The target is a nucleotidyltransferase from Chloroflexota.

Target sequence: MNNPTKQALTLDDLRGLRGQILAIVARNKAEDVRVFGSVARGEATPESDVDFLVTFQPGASLYDLSGLVLDLKELLGCDVNVVSDHPGLRERFRRRIMRDAVPL

Starting nanobody, numbered sequentially along the chain: QVQLVESGGGSVQPGGSLRLSCVVSGYGFTILGVGWFRQVPGKGLEWVSGIYLGSGSTYYADSVKGRFTISQDNAKNTVYLQMNSLKPEDTAMYYCAALALNRDTGADLLYWGKGTQVTVSS

In silico complex, binder last:
């Protein structure tokens, strides 16, 4: 999974790809994308996943989440986690994410 | 941690059949759904089929509809993909993925297996 020749992605790297990331997010029925976790904190390593928080539009399904993860992984060349910001998310966990989360 | 183990890949002639298995486990998680994806060298991943484990609803990409059947055996924590009438274009690495609800956080995340190779050739 991890490629030892890859460099750690930074928030600046992601912002350089902002147009492409936003297009991927929109075509997979999501919006309001934020980055959290190690990339947002400036602590990412080449082995780090990139963590995104998004809001899915009504009518989105497992396939939209799957498509979003797959498209982001292909674009970025590393593992990606996508957390859906929805009412089932535990409030304590959501607050922890939001402390680090930054918009693109 | 959620773990997925695929098996059942191999080589077959056109028109043949294979059954893929995906064994899914995860302490502290509820597995909401399982999907099969495939990758042909030089191309991106393609969605093949999916099943929501609670409702039992199944879904198929147009390219496999009528030839592939996804099913579950909850007693064995296993999802199957029965592949009939295989064609050379079905040749790919097949991955299962699980949509898993972390019961502590409420987060839905996708977890991926390592893949199993399917080769359809004369």
């Amino acid at each position: 999974m991890n490629n030892p020749t890859k460099q750690a992605l930074t928030l600046d790297d992601l912002r350089g790809l902002r147009g492409q990331i936003l297009a991927i997010v929109a075509r997979n029925k999501a919006e309001d994308v934020r980055v959290f976790g190690s990339v947002a904190r400036g602590e990412a390593t080449p082995e780090s996943d990139v963590d995104f928080l998004v809001t899915f539009q009504p009518g989105a399904s497992l396939y939209d989440l799957s498509g979003l993860v797959l498209d982001l992984k292909e674009l970025l060349g590393c593992d990606v986690n996508v957390v859906s910001d929805h009412p089932g998310l535990r409030e304590r966990f959501r607050r922890r994410i939001m402390r680090d989360a930054v918009p693109l | 941690q959620v773990q997925l183990v695929e098996s059942g890949g191999g080589s077959v002639q056109p028109g043949g059949s294979l059954r893929l298995s995906c064994v899914v486990s995860g302490y502290g998680f509820t597995i909401l759904g399982v999907g099969w994806f495939r990758q042909v060298p030089g191309k991106g991943l393609e969605w093949v089929s999916g099943i929501y484990l609670g409702s039992g609803s199944t879904y198929y990409a147009d390219s496999v509809k009528g030839r592939f059947t996804i099913s579950q055996d909850n007693a064995k924590n296993t999802v199957y993909l029965q592949m009939n009438s295989l064609k050379p274009e079905d040749t790919a690495m097949y991955y299962c993925a699980a949509l898993a609800l972390n019961r502590d956080t409420g987060a839905d995340l996708l977890y991926w297996g390592k893949g199993t190779q399917v080769t359809v050739s004369s």

All structures and outcomes here are computed predictions, and none has been measured.

## Trial 1: CDR3 positions 97 and 99

Together, A97W and L99T are predicted to boost binding greatly. Alanine 97 makes no lasting contact, whereas tryptophan reaches target S66. Position 99 shifts from target L62 to L65. In the binder's framework, W47 gains a hydrogen bond to target S66, and L45 and W112 meet target K73. The large ring plausibly fills a gap, though the pair's effects cannot be separated here. Both swaps enter the working design.

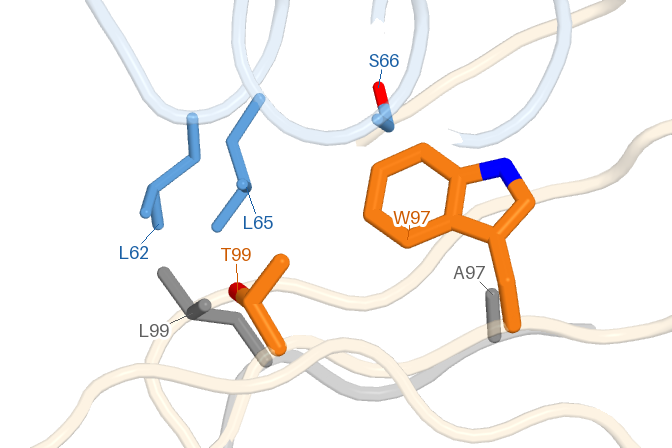
A97W and L99T beside target L62, L65 and S66, with old side chains gray, new ones orange and target residues blue. These views use one predicted model apiece and draw its polar contacts as dashes; the discussion ignores those that don't recur across predictions.

## Trial 2: CDR3 position 97

W97T is predicted to diminish binding. Threonine only grazes target S66 and L70, and the binder loses both W47's hydrogen bond to S66 and L45's contact with K73. New contacts with target Y63 do not compensate. This lone swap suggests that tryptophan's bulk helps seat the neighbouring framework, so W97 stays.

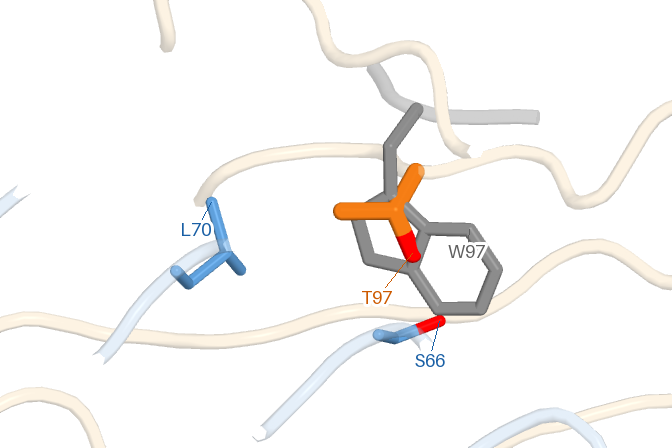
W97T with target S66 and L70.

## Trial 3: CDR3 positions 106 and 109

Combining G106Q with L109A is predicted to diminish binding sharply. Glutamine keeps the backbone hydrogen bond to target H86 and adds contact with G88 and R90. Alanine, however, gives up leucine's packing against target V83 and merely brushes V82. Lost hydrophobic contact is a plausible cause, but neither swap is tested alone. Both are dropped.

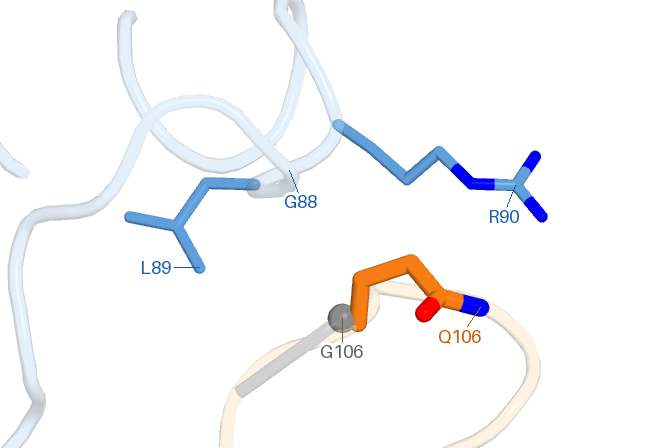
G106Q near target G88, L89 and R90.

## Trial 4: CDR2 position 57 and CDR3 position 97

With S57D and W97A, predicted binding is greatly diminished. Neither serine nor aspartate at 57 holds a contact with the target. Alanine 97 loses target S66, and the framework contacts gained in trial 1 disappear. This echoes trial 2, although the added charge may also contribute. The working design is unchanged.

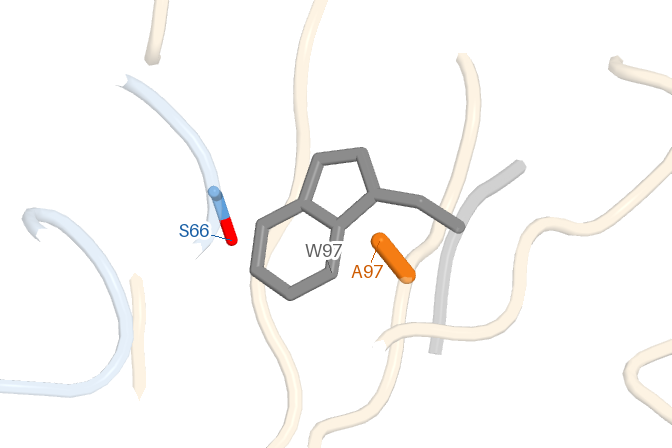
W97A beside target S66.

## Trial 5: CDR3 positions 97 and 105

The pair W97A and T105D is predicted to diminish binding severely. The binder can no longer be placed reliably, so its new contacts are unknown. Previously, W97 rested against target S66, while T105 formed a backbone hydrogen bond with target R90 and touched F93. Removing the ring and putting a charge beside phenylalanine could both hurt. Neither swap is kept.

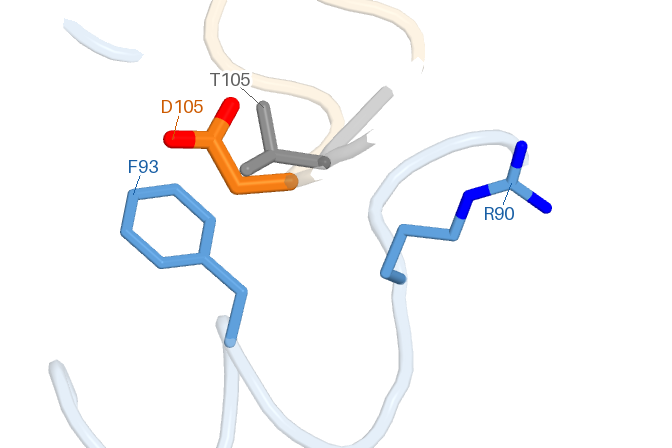
T105D with target R90 and F93.

## Trial 6: CDR1 position 32 and CDR3 position 104

L32F and D104L leave predicted binding essentially unchanged. Position 32 trades a glancing contact with target L62 for one with L65, and position 104 only skims target R90 either way. Extra hydrophobicity seems to offer little at these margins, and the swaps are set aside.

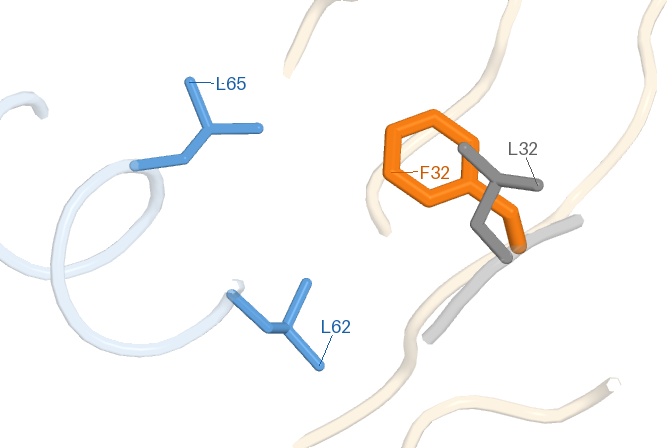
L32F near target L62 and L65.

## Trial 7: CDR3 positions 97 and 109

Making W97T alongside L109M is predicted to diminish binding greatly. Threonine again fails to replace tryptophan's contact with target S66, while methionine lies against polar target N81 instead of V83. The drop exceeds that for W97T alone, suggesting that leucine suits position 109 better. W97 and L109 remain.

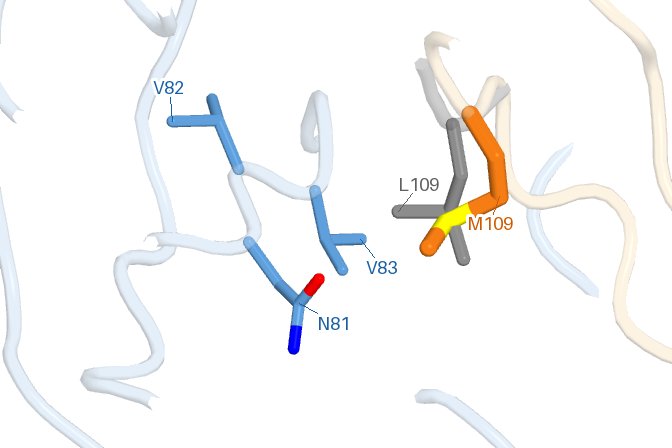
L109M beside target N81, V82 and V83.

## Trial 8: CDR2 position 52 and CDR3 position 99

Y52N with T99V is predicted to boost binding. Tyrosine 52 lies against target S61 and L62 and hydrogen-bonds to L62's backbone, whereas asparagine makes only light contact with L62. Valine 99 reaches both target L62 and L65, where threonine meets only L65. Replacing a hydroxyl with a methyl should suit these leucines, though either swap could account for the gain. Both are carried forward.

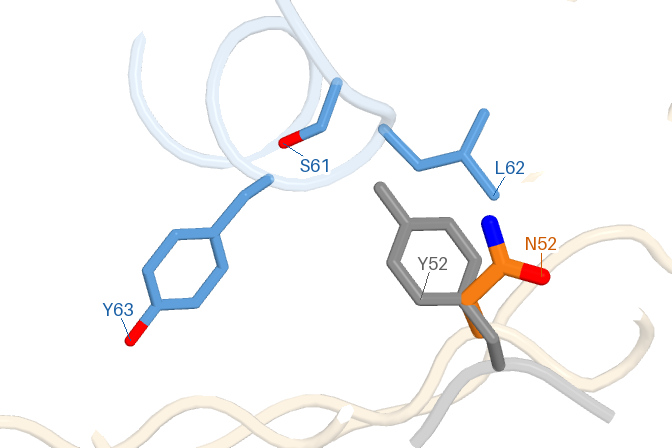
Y52N with target S61, L62 and Y63.

## Trial 9: CDR2 position 59

On its own, Y59V is predicted to boost binding. Both side chains contact target Y63, but with valine present, binder N52 and S57 gain hydrogen bonds to that tyrosine. The smaller side chain probably lets CDR2 settle more closely around it. V59 joins the working design.

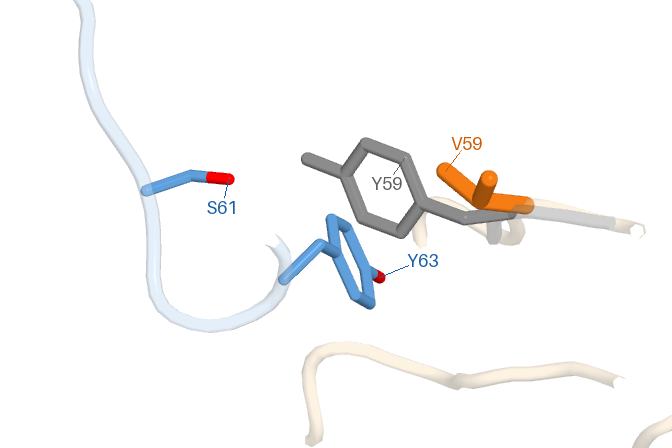
Y59V near target S61 and Y63.

## Trial 10: CDR2 position 52 and CDR3 position 110

Predicted binding is sharply diminished by N52L with L110G. Leucine 52 touches target L62 and Y63 but loses the backbone hydrogen bond to Y63, and binder S57 also loses a bond there. Glycine 110 gives up leucine's packing against target S66 and V69, scarcely reaching V69. Either disruption could explain the drop, and both swaps are discarded.

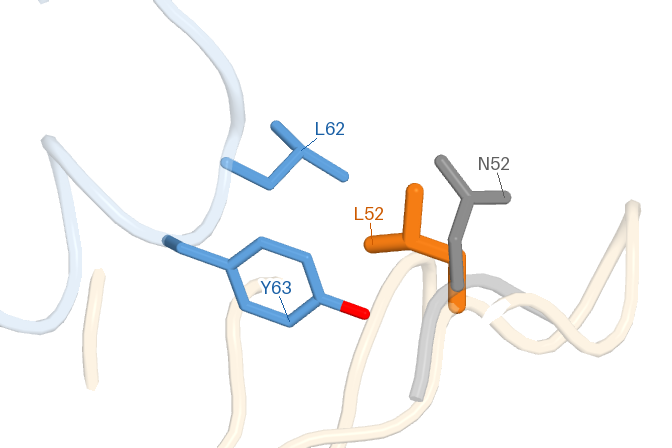
N52L beside target L62 and Y63.

## Trial 11: CDR2 position 57 and CDR3 position 106

S57K and G106M are predicted to make little difference to binding. Lysine retains the backbone hydrogen bond to target Y63 but loses serine's additional bond. Methionine preserves the backbone bond to target H86 and adds contact with R90. These side chains may matter little, or their effects may cancel. Neither is adopted.

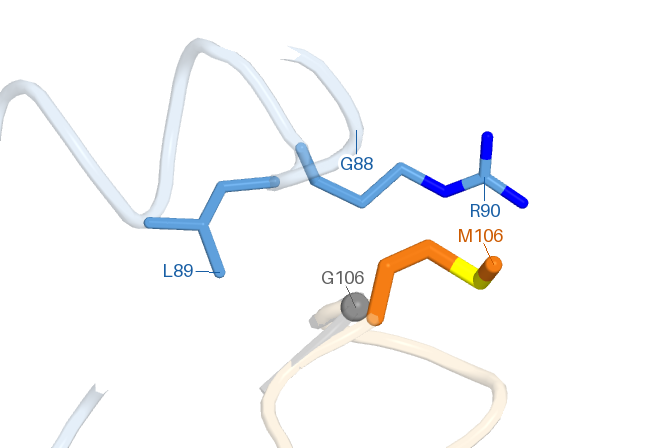
G106M near target G88, L89 and R90.

## Trial 12: CDR2 position 52 and CDR3 position 99

After N52D and V99I, predicted binding holds about steady. Aspartate, close to asparagine in shape, keeps the contact with target L62 and the backbone hydrogen bond to Y63. Isoleucine meets target L62 and L65 as valine does. These conservative swaps appear tolerated, but the working design retains N52 and V99.

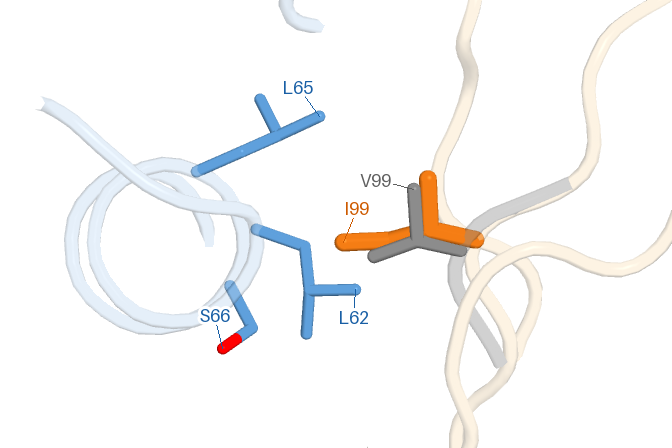
V99I with target L62, L65 and S66.

## Trial 13: CDR2 position 58 and CDR3 position 105

T58I plus T105V has no clear effect on predicted binding. Position 58 remains at the fringe of target Y63. Valine 105 preserves both the backbone hydrogen bond with target R90 and the contact with F93, suggesting that threonine's hydroxyl is dispensable. The swaps are not carried forward.

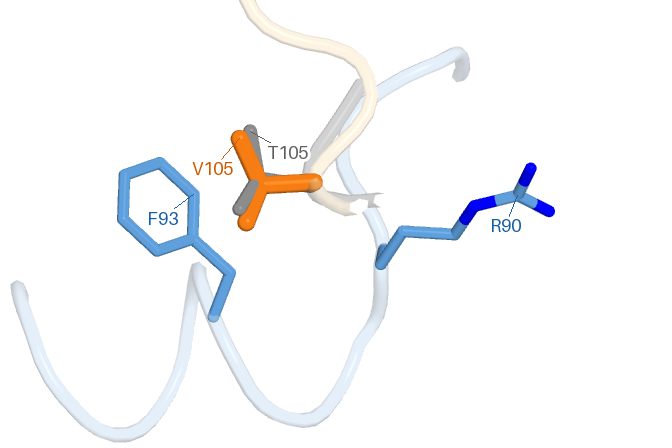
T105V beside target R90 and F93.

## Trial 14: CDR3 position 103

R103G is predicted to leave binding much as it is. The hydrogen bond to target R90 comes from the binder's backbone, so glycine can still supply it. The arginine side chain apparently adds little, but with nothing gained, R103 stays.

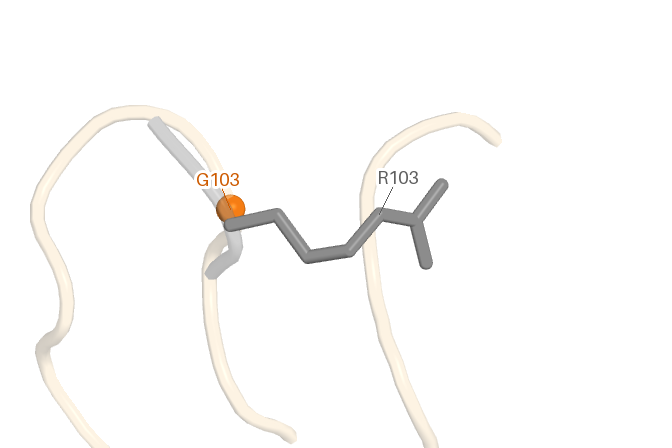
R103G, with no target residue near enough to be drawn.

## Trial 15: CDR2 position 59 and CDR3 position 99

V59Y and V99L together are predicted to diminish binding. Leucine 99 keeps valine's contacts with target L62 and L65. Tyrosine 59 touches target L62 as well as Y63, yet binder N52 and S57 lose their hydrogen bonds to Y63. This mirrors trial 9 and points to crowding by the tyrosine, although leucine may contribute. Both valines remain.

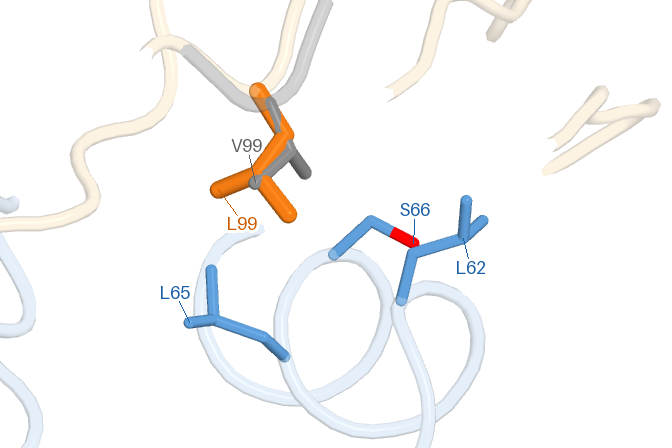
V99L with target L62, L65 and S66.

## Trial 16: CDR3 position 106

With G106Y, predicted binding hardly moves. Tyrosine keeps the backbone hydrogen bond to target H86, contacts G88 and R90, and hydrogen-bonds to R90, while binder R103 loses its own bond to R90. The swap is not kept, but tolerance of so large a residue suggests that L109A was the more costly swap in trial 3.

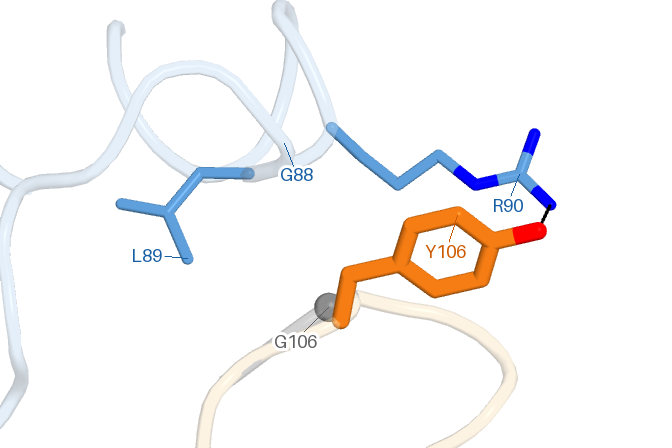
G106Y near target G88, L89 and R90.

## What this target wants

The best design overall is the working design from trial 9, carrying Y52N, Y59V, A97W and L99V. Its interface is modelled with confidence, and the swaps together are predicted to boost binding greatly over the start.

Final sequence: QVQLVESGGGSVQPGGSLRLSCVVSGYGFTILGVGWFRQVPGKGLEWVSGINLGSGSTVYADSVKGRFTISQDNAKNTVYLQMNSLKPEDTAMYYCWAVALNRDTGADLLYWGKGTQVTVSS

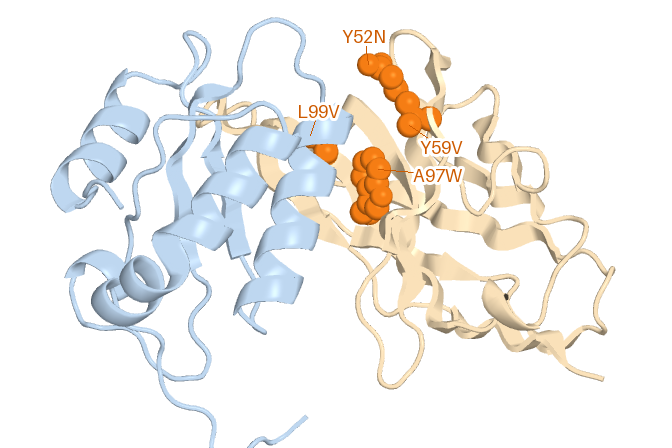
The final complex, with the target pale blue, the binder pale orange and side chains that differ from the start as orange spheres.

The predictions favor hydrophobic coverage of the target's helical face from L62 to K73. Tryptophan at binder position 97 lies against target L62, Y63 and S66, and valine or isoleucine at 99 covers L62 and L65. Binder L110 and framework residues F37, L45, W47 and W112 extend this surface across target S66, V69, L70 and K73.

Around target Y63, the predictions favor compact CDR2 side chains that leave room for hydrogen bonds: valine at 59, and asparagine or aspartate at 52. Binder positions 103, 105 and 106 hold target H86 and R90 through backbone bonds and tolerate several substitutions, with threonine or valine at 105 also meeting target F93.

The clearest things to avoid are shrinking W97 and restoring tyrosine at 59. Replacing L109 or L110, putting leucine at 52 or adding aspartate at 57 or 105 also accompanies diminished predicted binding, although that evidence comes only from paired swaps.